Side-chain swaps in a nanobody designed against a Clostridium botulinum MPN domain

The starting design was a 116-residue nanobody (VHH), modelled against a largely helical face of the MPN domain of UPF0758 protein CBO3003/CLC_2900 from Clostridium botulinum. All structures and effects on binding described here were predicted by computer, not measured in a laboratory.

Target sequence: KISTPLDVSNLVMEDMKYLKQEKLKILILNTKNIVTYIRDVFIGTLNSSIVHPREIFCEAIKKNGASIIICHNHPSGDPTPSKEDINITLRLKECGKLIGIDLLDHIIIGENKYVSMKEKGTI

Starting nanobody: QVQLQESGGGLVQAGGSLRLSCAASGNHSSLYYQGWYRQAPGKEREFVAGIMEDLTRYADSVKGRFTISRDNAKNTVYLQMNSLKPEDTAVYYCAALTGHAPDSYWGQGTQVTVSS

Residues are numbered sequentially along each chain, without an antibody numbering scheme. In CDR1, the nanobody's Tyr32 lay against target Arg54 and its Tyr33 against target Ile99. In CDR2, Met52, Leu55 and Arg57 gathered around target Ile61. In CDR3, Leu97 covered target Cys95, Leu98 and Ile99, while Asp103 formed a salt bridge with target Arg91. Framework residues Tyr37 and Trp106 also rested on target Leu98. All swaps were in the nanobody, and each design was built on and compared with the working design, the best so far, initially the starting sequence.

The first design changed tyrosine 33 to methionine and alanine 95 to phenylalanine. The modelled interface deteriorated. Met33 still lay on target Ile99, and Phe95, despite its size, only grazed target Leu98. The nanobody made some new contacts elsewhere, but its Met52 left target Ile61 and its Leu97 left target Cys95, losses that may have outweighed the gains.

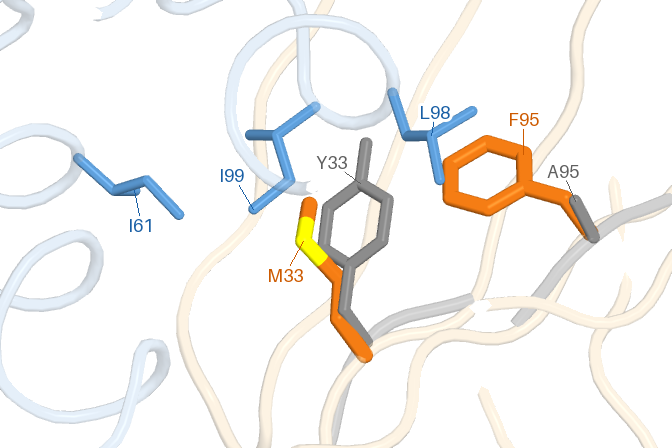
Tyrosine 33 to methionine and alanine 95 to phenylalanine near target Ile61, Leu98 and Ile99, with old side chains gray, new ones orange and target residues blue. Here and below, any dashes link polar atoms that lie close in one sampled model; the discussion ignores those that don't recur across predictions.

Swapping leucine 97 to lysine and glycine 99 to isoleucine made the modelled interface deteriorate sharply, leaving no reliable pose. Leu97 had covered a hydrophobic patch on the target, where a charged lysine would probably be costly to bury. Isoleucine may also have restricted the CDR3 backbone beside target Arg91.

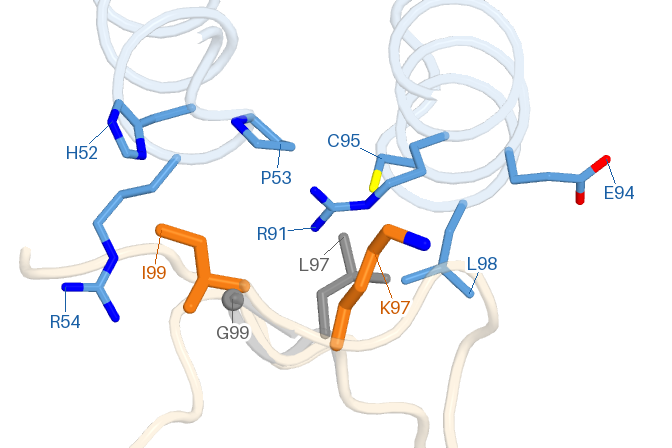
Leucine 97 to lysine and glycine 99 to isoleucine, overlaid on the earlier pose near target Arg91, Glu94, Cys95 and Leu98.

The next design combined tyrosine 33 to serine, leucine 55 to arginine and arginine 57 to histidine. Its modelled interface deteriorated greatly, and the nanobody could not be placed with confidence. The old side chains had covered target Ile99, Ile61 and Ile101, so nonpolar contact was probably lost. Arg55 would also have brought positive charge near target Lys62.

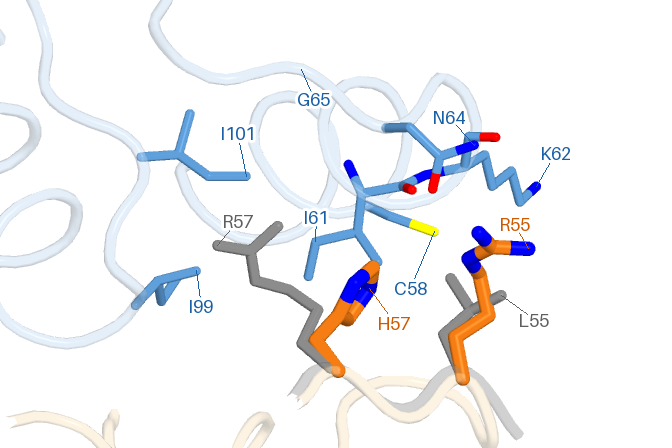
Arginine 57 to histidine and leucine 55 to arginine, overlaid on the earlier pose near target Ile61, Lys62 and Ile101.

With tyrosine 33 to isoleucine and arginine 57 to asparagine, the modelled interface improved, and this became the working design. The pose shifted. Ile33 sat on target Cys95 and Leu98 instead of Ile99, a plausible home for a compact hydrophobic group. Arg57 had hydrogen-bonded to the backbone of target Gly100, whereas the shorter Asn57 bonded to that of Ile99 and lay against Ile61 and Ile99. The nanobody's Tyr37 moved its hydrogen bond from the backbone of target Leu98 to that of Lys97, and its Tyr32 gained one to the backbone of target Arg54. Neither swap was tested alone, so they share the credit.

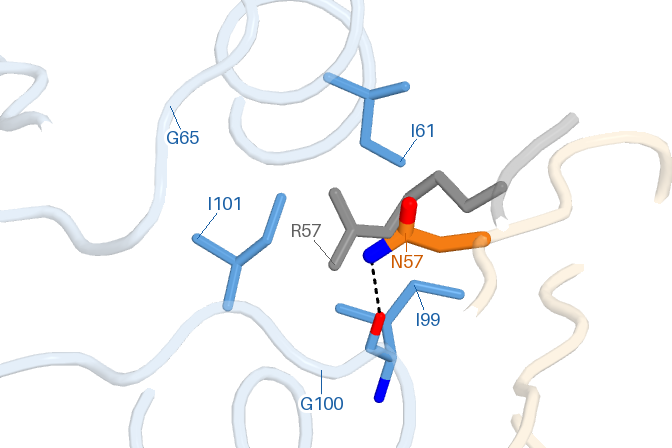
Arginine 57 to asparagine, with target Ile61, Ile99, Gly100 and Ile101.

Methionine 52 to leucine, leucine 97 to isoleucine and glycine 99 to glutamate together left the modelled interface about the same. Leu52 exchanged target Pro53 for Phe57 and Cys58, Ile97 added target Leu98 to its neighbours, and Glu99 stayed at the fringe of target Arg91. Lost contacts at the nanobody's Leu55 and Asn57 may have offset the gains. The swaps were not kept.

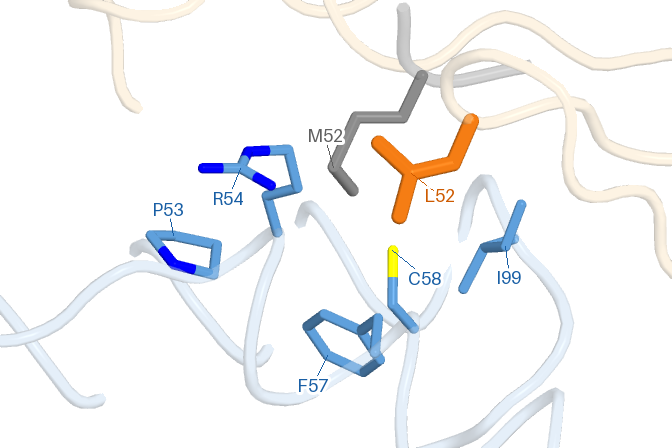
Methionine 52 to leucine, with target Pro53, Arg54, Phe57 and Cys58.

When glycine 50 to asparagine was paired with leucine 97 to isoleucine, the modelled interface deteriorated severely and no dependable pose emerged. Ile97 had been tolerated in the preceding design, so suspicion falls on Asn50. Gly50 lay just off target Leu98 and Ile99, where there may be little room for a side chain.

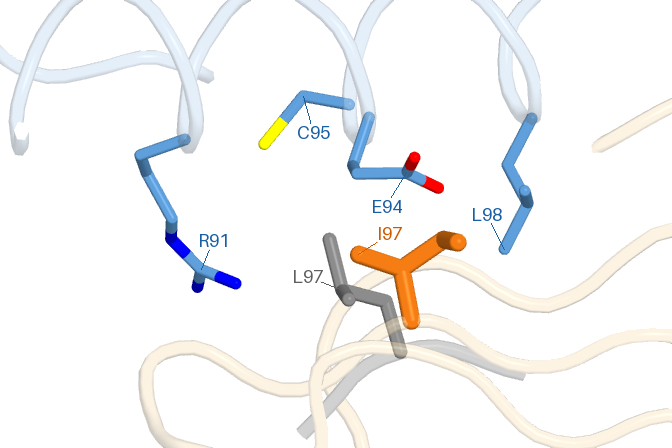
Leucine 97 to isoleucine, overlaid on the earlier pose near target Glu94, Cys95 and Leu98.

Changing asparagine 57 to isoleucine and threonine 98 to tryptophan brought a large deterioration in the modelled interface. Ile57 touched target Ile99 and Ile101, but its hydrocarbon side chain could not replace asparagine's hydrogen bond. The backbone of Thr98 had bonded to target Arg91, while Trp98 found no lasting contact. The nanobody's Asp54 also lost its salt bridge to target Arg54. These polar links probably mattered more than the new packing.

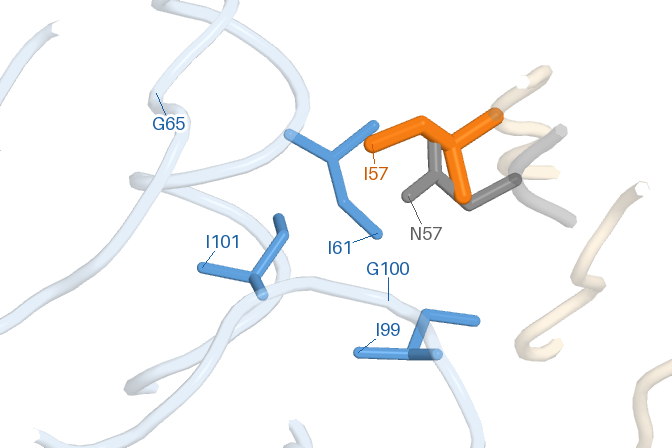
Asparagine 57 to isoleucine, with target Ile61, Ile99 and Ile101.

A design with tyrosine 32 to phenylalanine, methionine 52 to leucine and proline 102 to glutamate left the modelled interface essentially unchanged and was set aside. Phe32 gave up the hydrogen bond to target Arg54 but packed against that residue and Cys95 as well as Pro53. Leu52 moved toward target Phe57, Cys58 and Ile61, and Glu102 remained peripheral. Extra packing may have balanced the lost bond and the loss of the nanobody's Asp54 salt bridge.

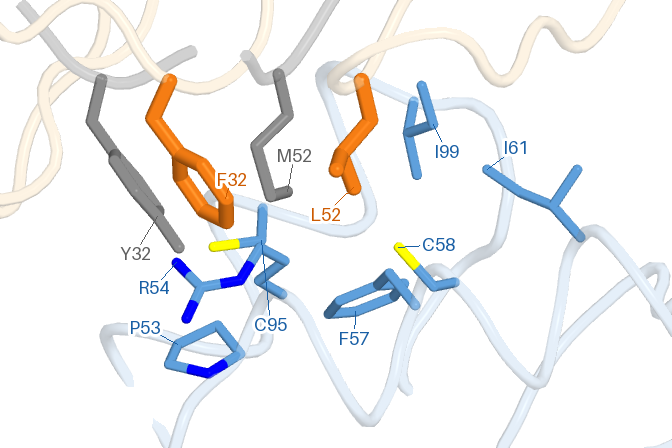
Methionine 52 to leucine and tyrosine 32 to phenylalanine, with target Pro53, Arg54, Phe57, Cys58, Ile61 and Cys95.

After glycine 35 to tryptophan and methionine 52 to leucine, the modelled interface deteriorated drastically, with no trustworthy placement. Leu52 had already appeared in designs that held level, making Trp35 the likelier cause. Gly35 lay close to target Leu98, and a bulky indole there could have held the surfaces apart.

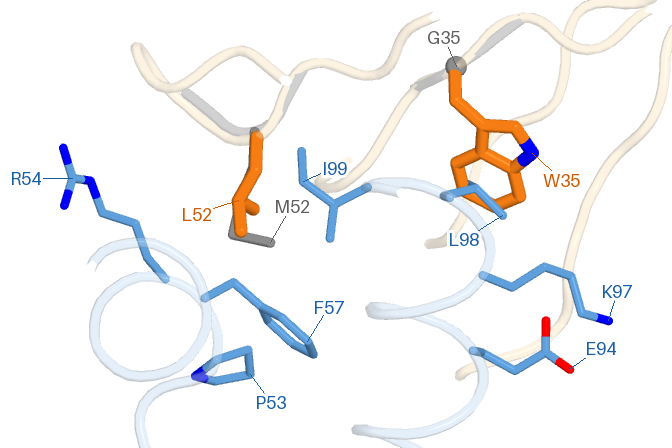
Methionine 52 to leucine and glycine 35 to tryptophan, overlaid on the earlier pose near target Pro53, Arg54, Leu98 and Ile99.

Tyrosine 32 to tryptophan, asparagine 57 to tyrosine and aspartate 103 to glycine came next. The modelled interface deteriorated heavily, and the pose became uncertain. Removing Asp103 should have eased its repulsion with target Glu94, but larger rings at the other positions may have crowded target Pro53 and Ile99 and broken the hydrogen bonds there.

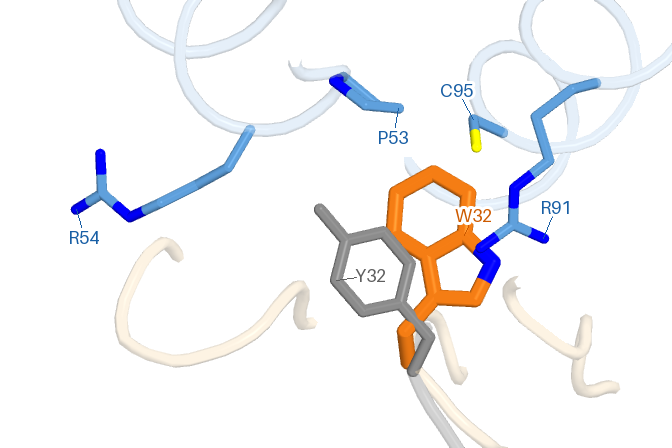
Tyrosine 32 to tryptophan, overlaid on the earlier pose near target Pro53 and Arg54.

Swapping leucine 55 to isoleucine and serine 104 to asparagine made no clear difference to the modelled interface, so the working design stayed. Ile55 kept target Cys58 and traded Phe57 and Ile61 for Arg54. Asn104 preserved serine's hydrogen bond to target Glu94, though not its contact with Leu98. Each swap retained the old residue's general chemistry, which may explain the tolerance.

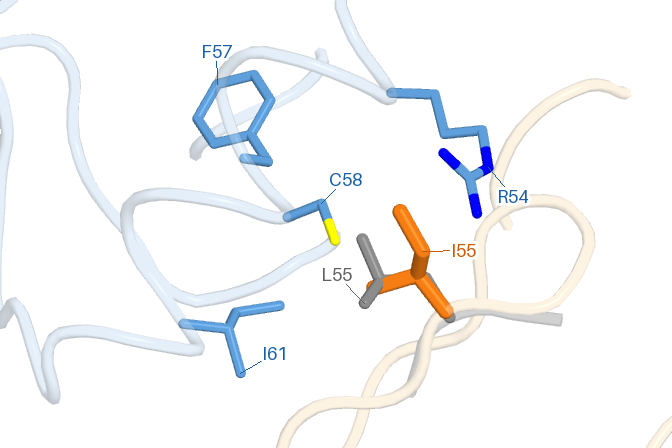
Leucine 55 to isoleucine, with target Arg54, Phe57, Cys58 and Ile61.

With glycine 50 to threonine, isoleucine 51 to histidine and aspartate 103 to leucine, the modelled interface deteriorated by a wide margin. Thr50 gained a hydrogen bond to the backbone of target Leu98 and touched Ile99, but neither His51 nor Leu103 engaged the target steadily. The nanobody's Phe47, Met52 and Leu55 each lost packing, suggesting that filling the space at position 50 unsettled its surroundings.

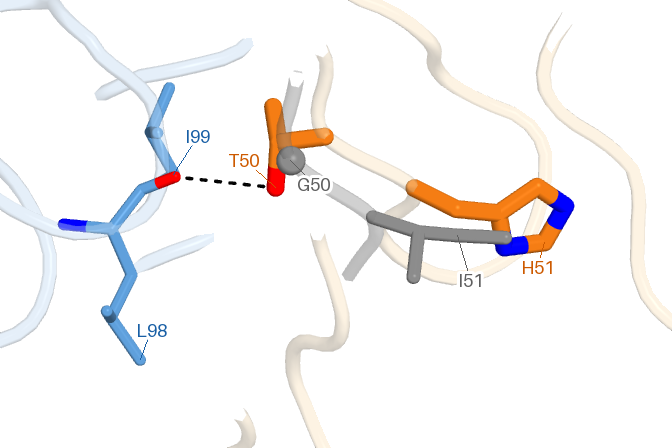
Glycine 50 to threonine and isoleucine 51 to histidine, with target Leu98 and Ile99.

Another design carried isoleucine 51 to valine, leucine 55 to proline and leucine 97 to phenylalanine. Its modelled interface deteriorated substantially. Val51 remained marginal, Pro55 lost target Phe57, and Phe97 reached beyond target Glu94 and Cys95 to Pro53 and Leu98. Meanwhile the nanobody's Tyr32 lost its hydrogen bond and its Ile33 left target Leu98. The ring may have displaced CDR1, or proline may have distorted CDR2.

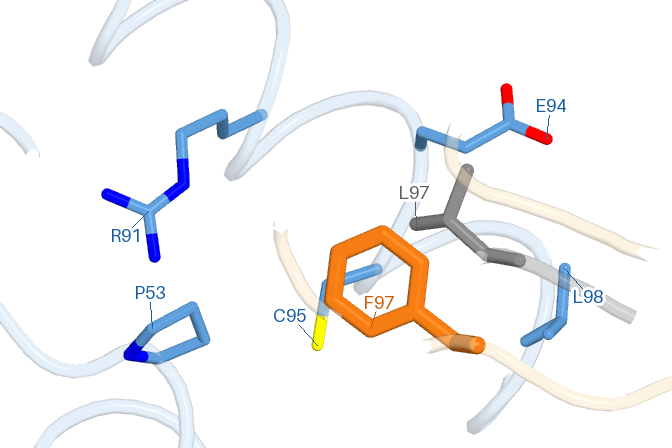
Leucine 97 to phenylalanine, with target Pro53, Glu94, Cys95 and Leu98.

Glutamine 34 to arginine, leucine 97 to arginine and glycine 99 to serine produced a steep deterioration in the modelled interface. Arg34 hardly reached the target, Arg97 kept leucine's contacts with target Glu94 and Cys95, and the Ser99 backbone bonded to target Arg91. These contacts do not explain the drop, although CDR2 lost some packing and added positive charge may suit the area near target Arg91 poorly.

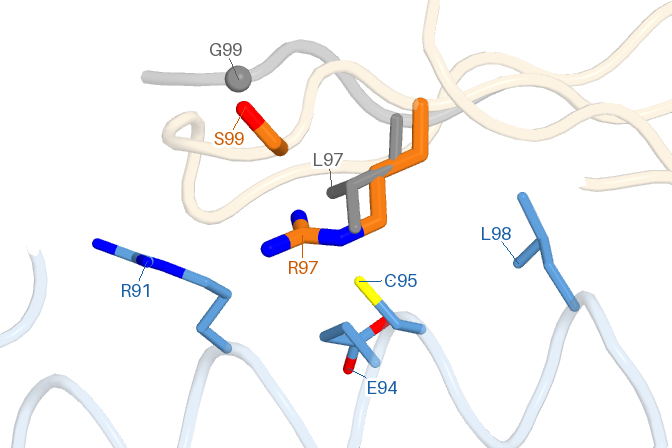
Leucine 97 to arginine and glycine 99 to serine, with target Arg91, Glu94, Cys95 and Leu98.

On changing glycine 50 to serine, glutamate 53 to proline and threonine 98 to asparagine, the modelled interface deteriorated. Ser50 bonded to the backbone of target Ile99, but Pro53 could not keep glutamate's salt bridge to target Arg54, and Asn98 lost the backbone bond to target Arg91. The new bond apparently did not compensate.

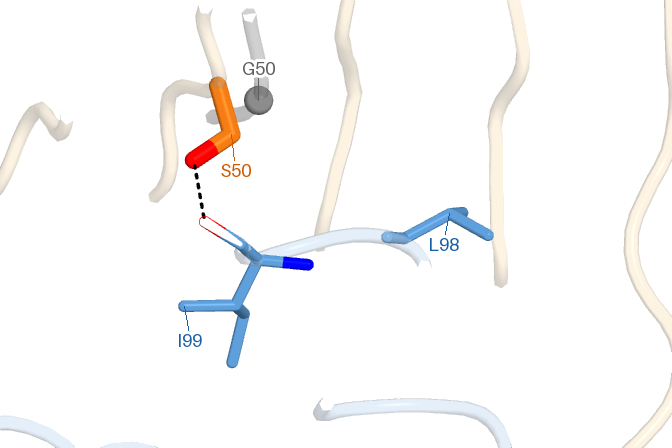
Glycine 50 to serine, with target Leu98 and Ile99.

Tyrosine 32 to leucine, glutamine 34 to valine and glycine 99 to glutamate improved the modelled interface, and all were carried into the working design. Leu32 kept the nonpolar contact with target Pro53 without tyrosine's hydrogen bond, and Val34 had no regular partner on the target. Glu99 bonded to target Arg91 through its backbone, and its negative charge may also suit that neighbourhood. It cannot take the credit alone, since Glu99 had earlier appeared without a gain and Ser99 had made the same kind of bond in a much poorer design.

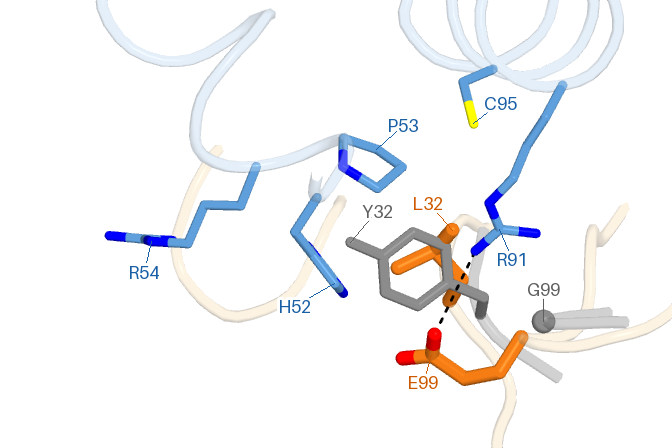
Tyrosine 32 to leucine and glycine 99 to glutamate, with target Pro53, Arg54 and Arg91.

Swapping isoleucine 51 to valine and glutamate 53 to phenylalanine left the modelled interface roughly level, and neither swap was kept. Val51, like isoleucine, only brushed target Ile99. Phe53 lay against target His52 and Arg54, packing that seems to have made up for glutamate's salt bridge.

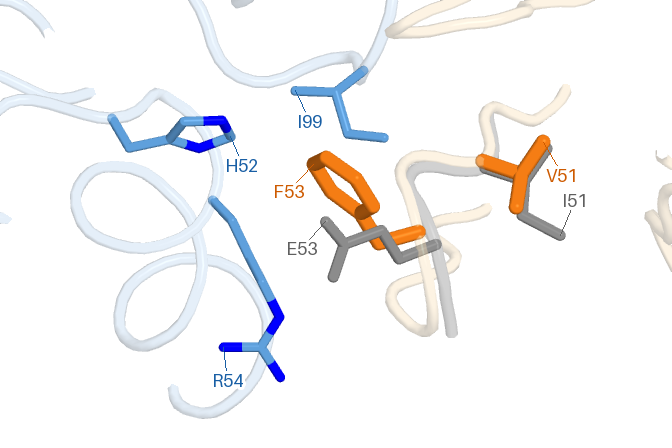
Glutamate 53 to phenylalanine and isoleucine 51 to valine, with target His52, Arg54 and Ile99.

The best design overall carried Leu32, Ile33, Val34, Asn57 and Glu99. Its modelled interface was confidently predicted and greatly improved over the start.

Final nanobody: QVQLQESGGGLVQAGGSLRLSCAASGNHSSLLIVGWYRQAPGKEREFVAGIMEDLTNYADSVKGRFTISRDNAKNTVYLQMNSLKPEDTAVYYCAALTEHAPDSYWGQGTQVTVSS

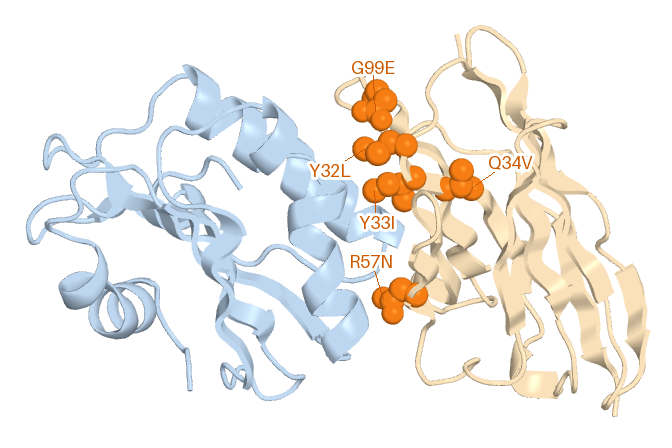
The final complex, with the target pale blue, the nanobody pale orange and side chains that differ from the start as orange spheres.

For this target, the predictions favor medium-sized hydrophobic side chains over the helical surface: nanobody Ile33 and Leu97 around target Cys95 and Leu98, Leu32 and Met52 at target Pro53, and Leu55 at target Cys58 and Ile61, with framework Phe47 on target Ile99. Exchanges among leucine, isoleucine and methionine at nanobody positions 52, 55 and 97 appeared tolerable.

Around that core, they favor well-placed polar groups. Nanobody Asn57 and Tyr37 bonded to the target backbone at Ile99 and Lys97, Ser104 to target Glu94, and the Glu99 backbone to target Arg91. Nanobody Glu53 and Asp54 paired with target Arg54, although an aromatic ring also served at position 53.

Because swaps always came in groups, the warnings are inferences. The predictions disfavor replacing nanobody Gly35 with a bulky residue, adding a side chain at Gly50, putting positive charge or a ring at Leu97, and replacing Asn57 or Thr98. New contacts often accompanied a poorer modelled interface when established ones were lost nearby.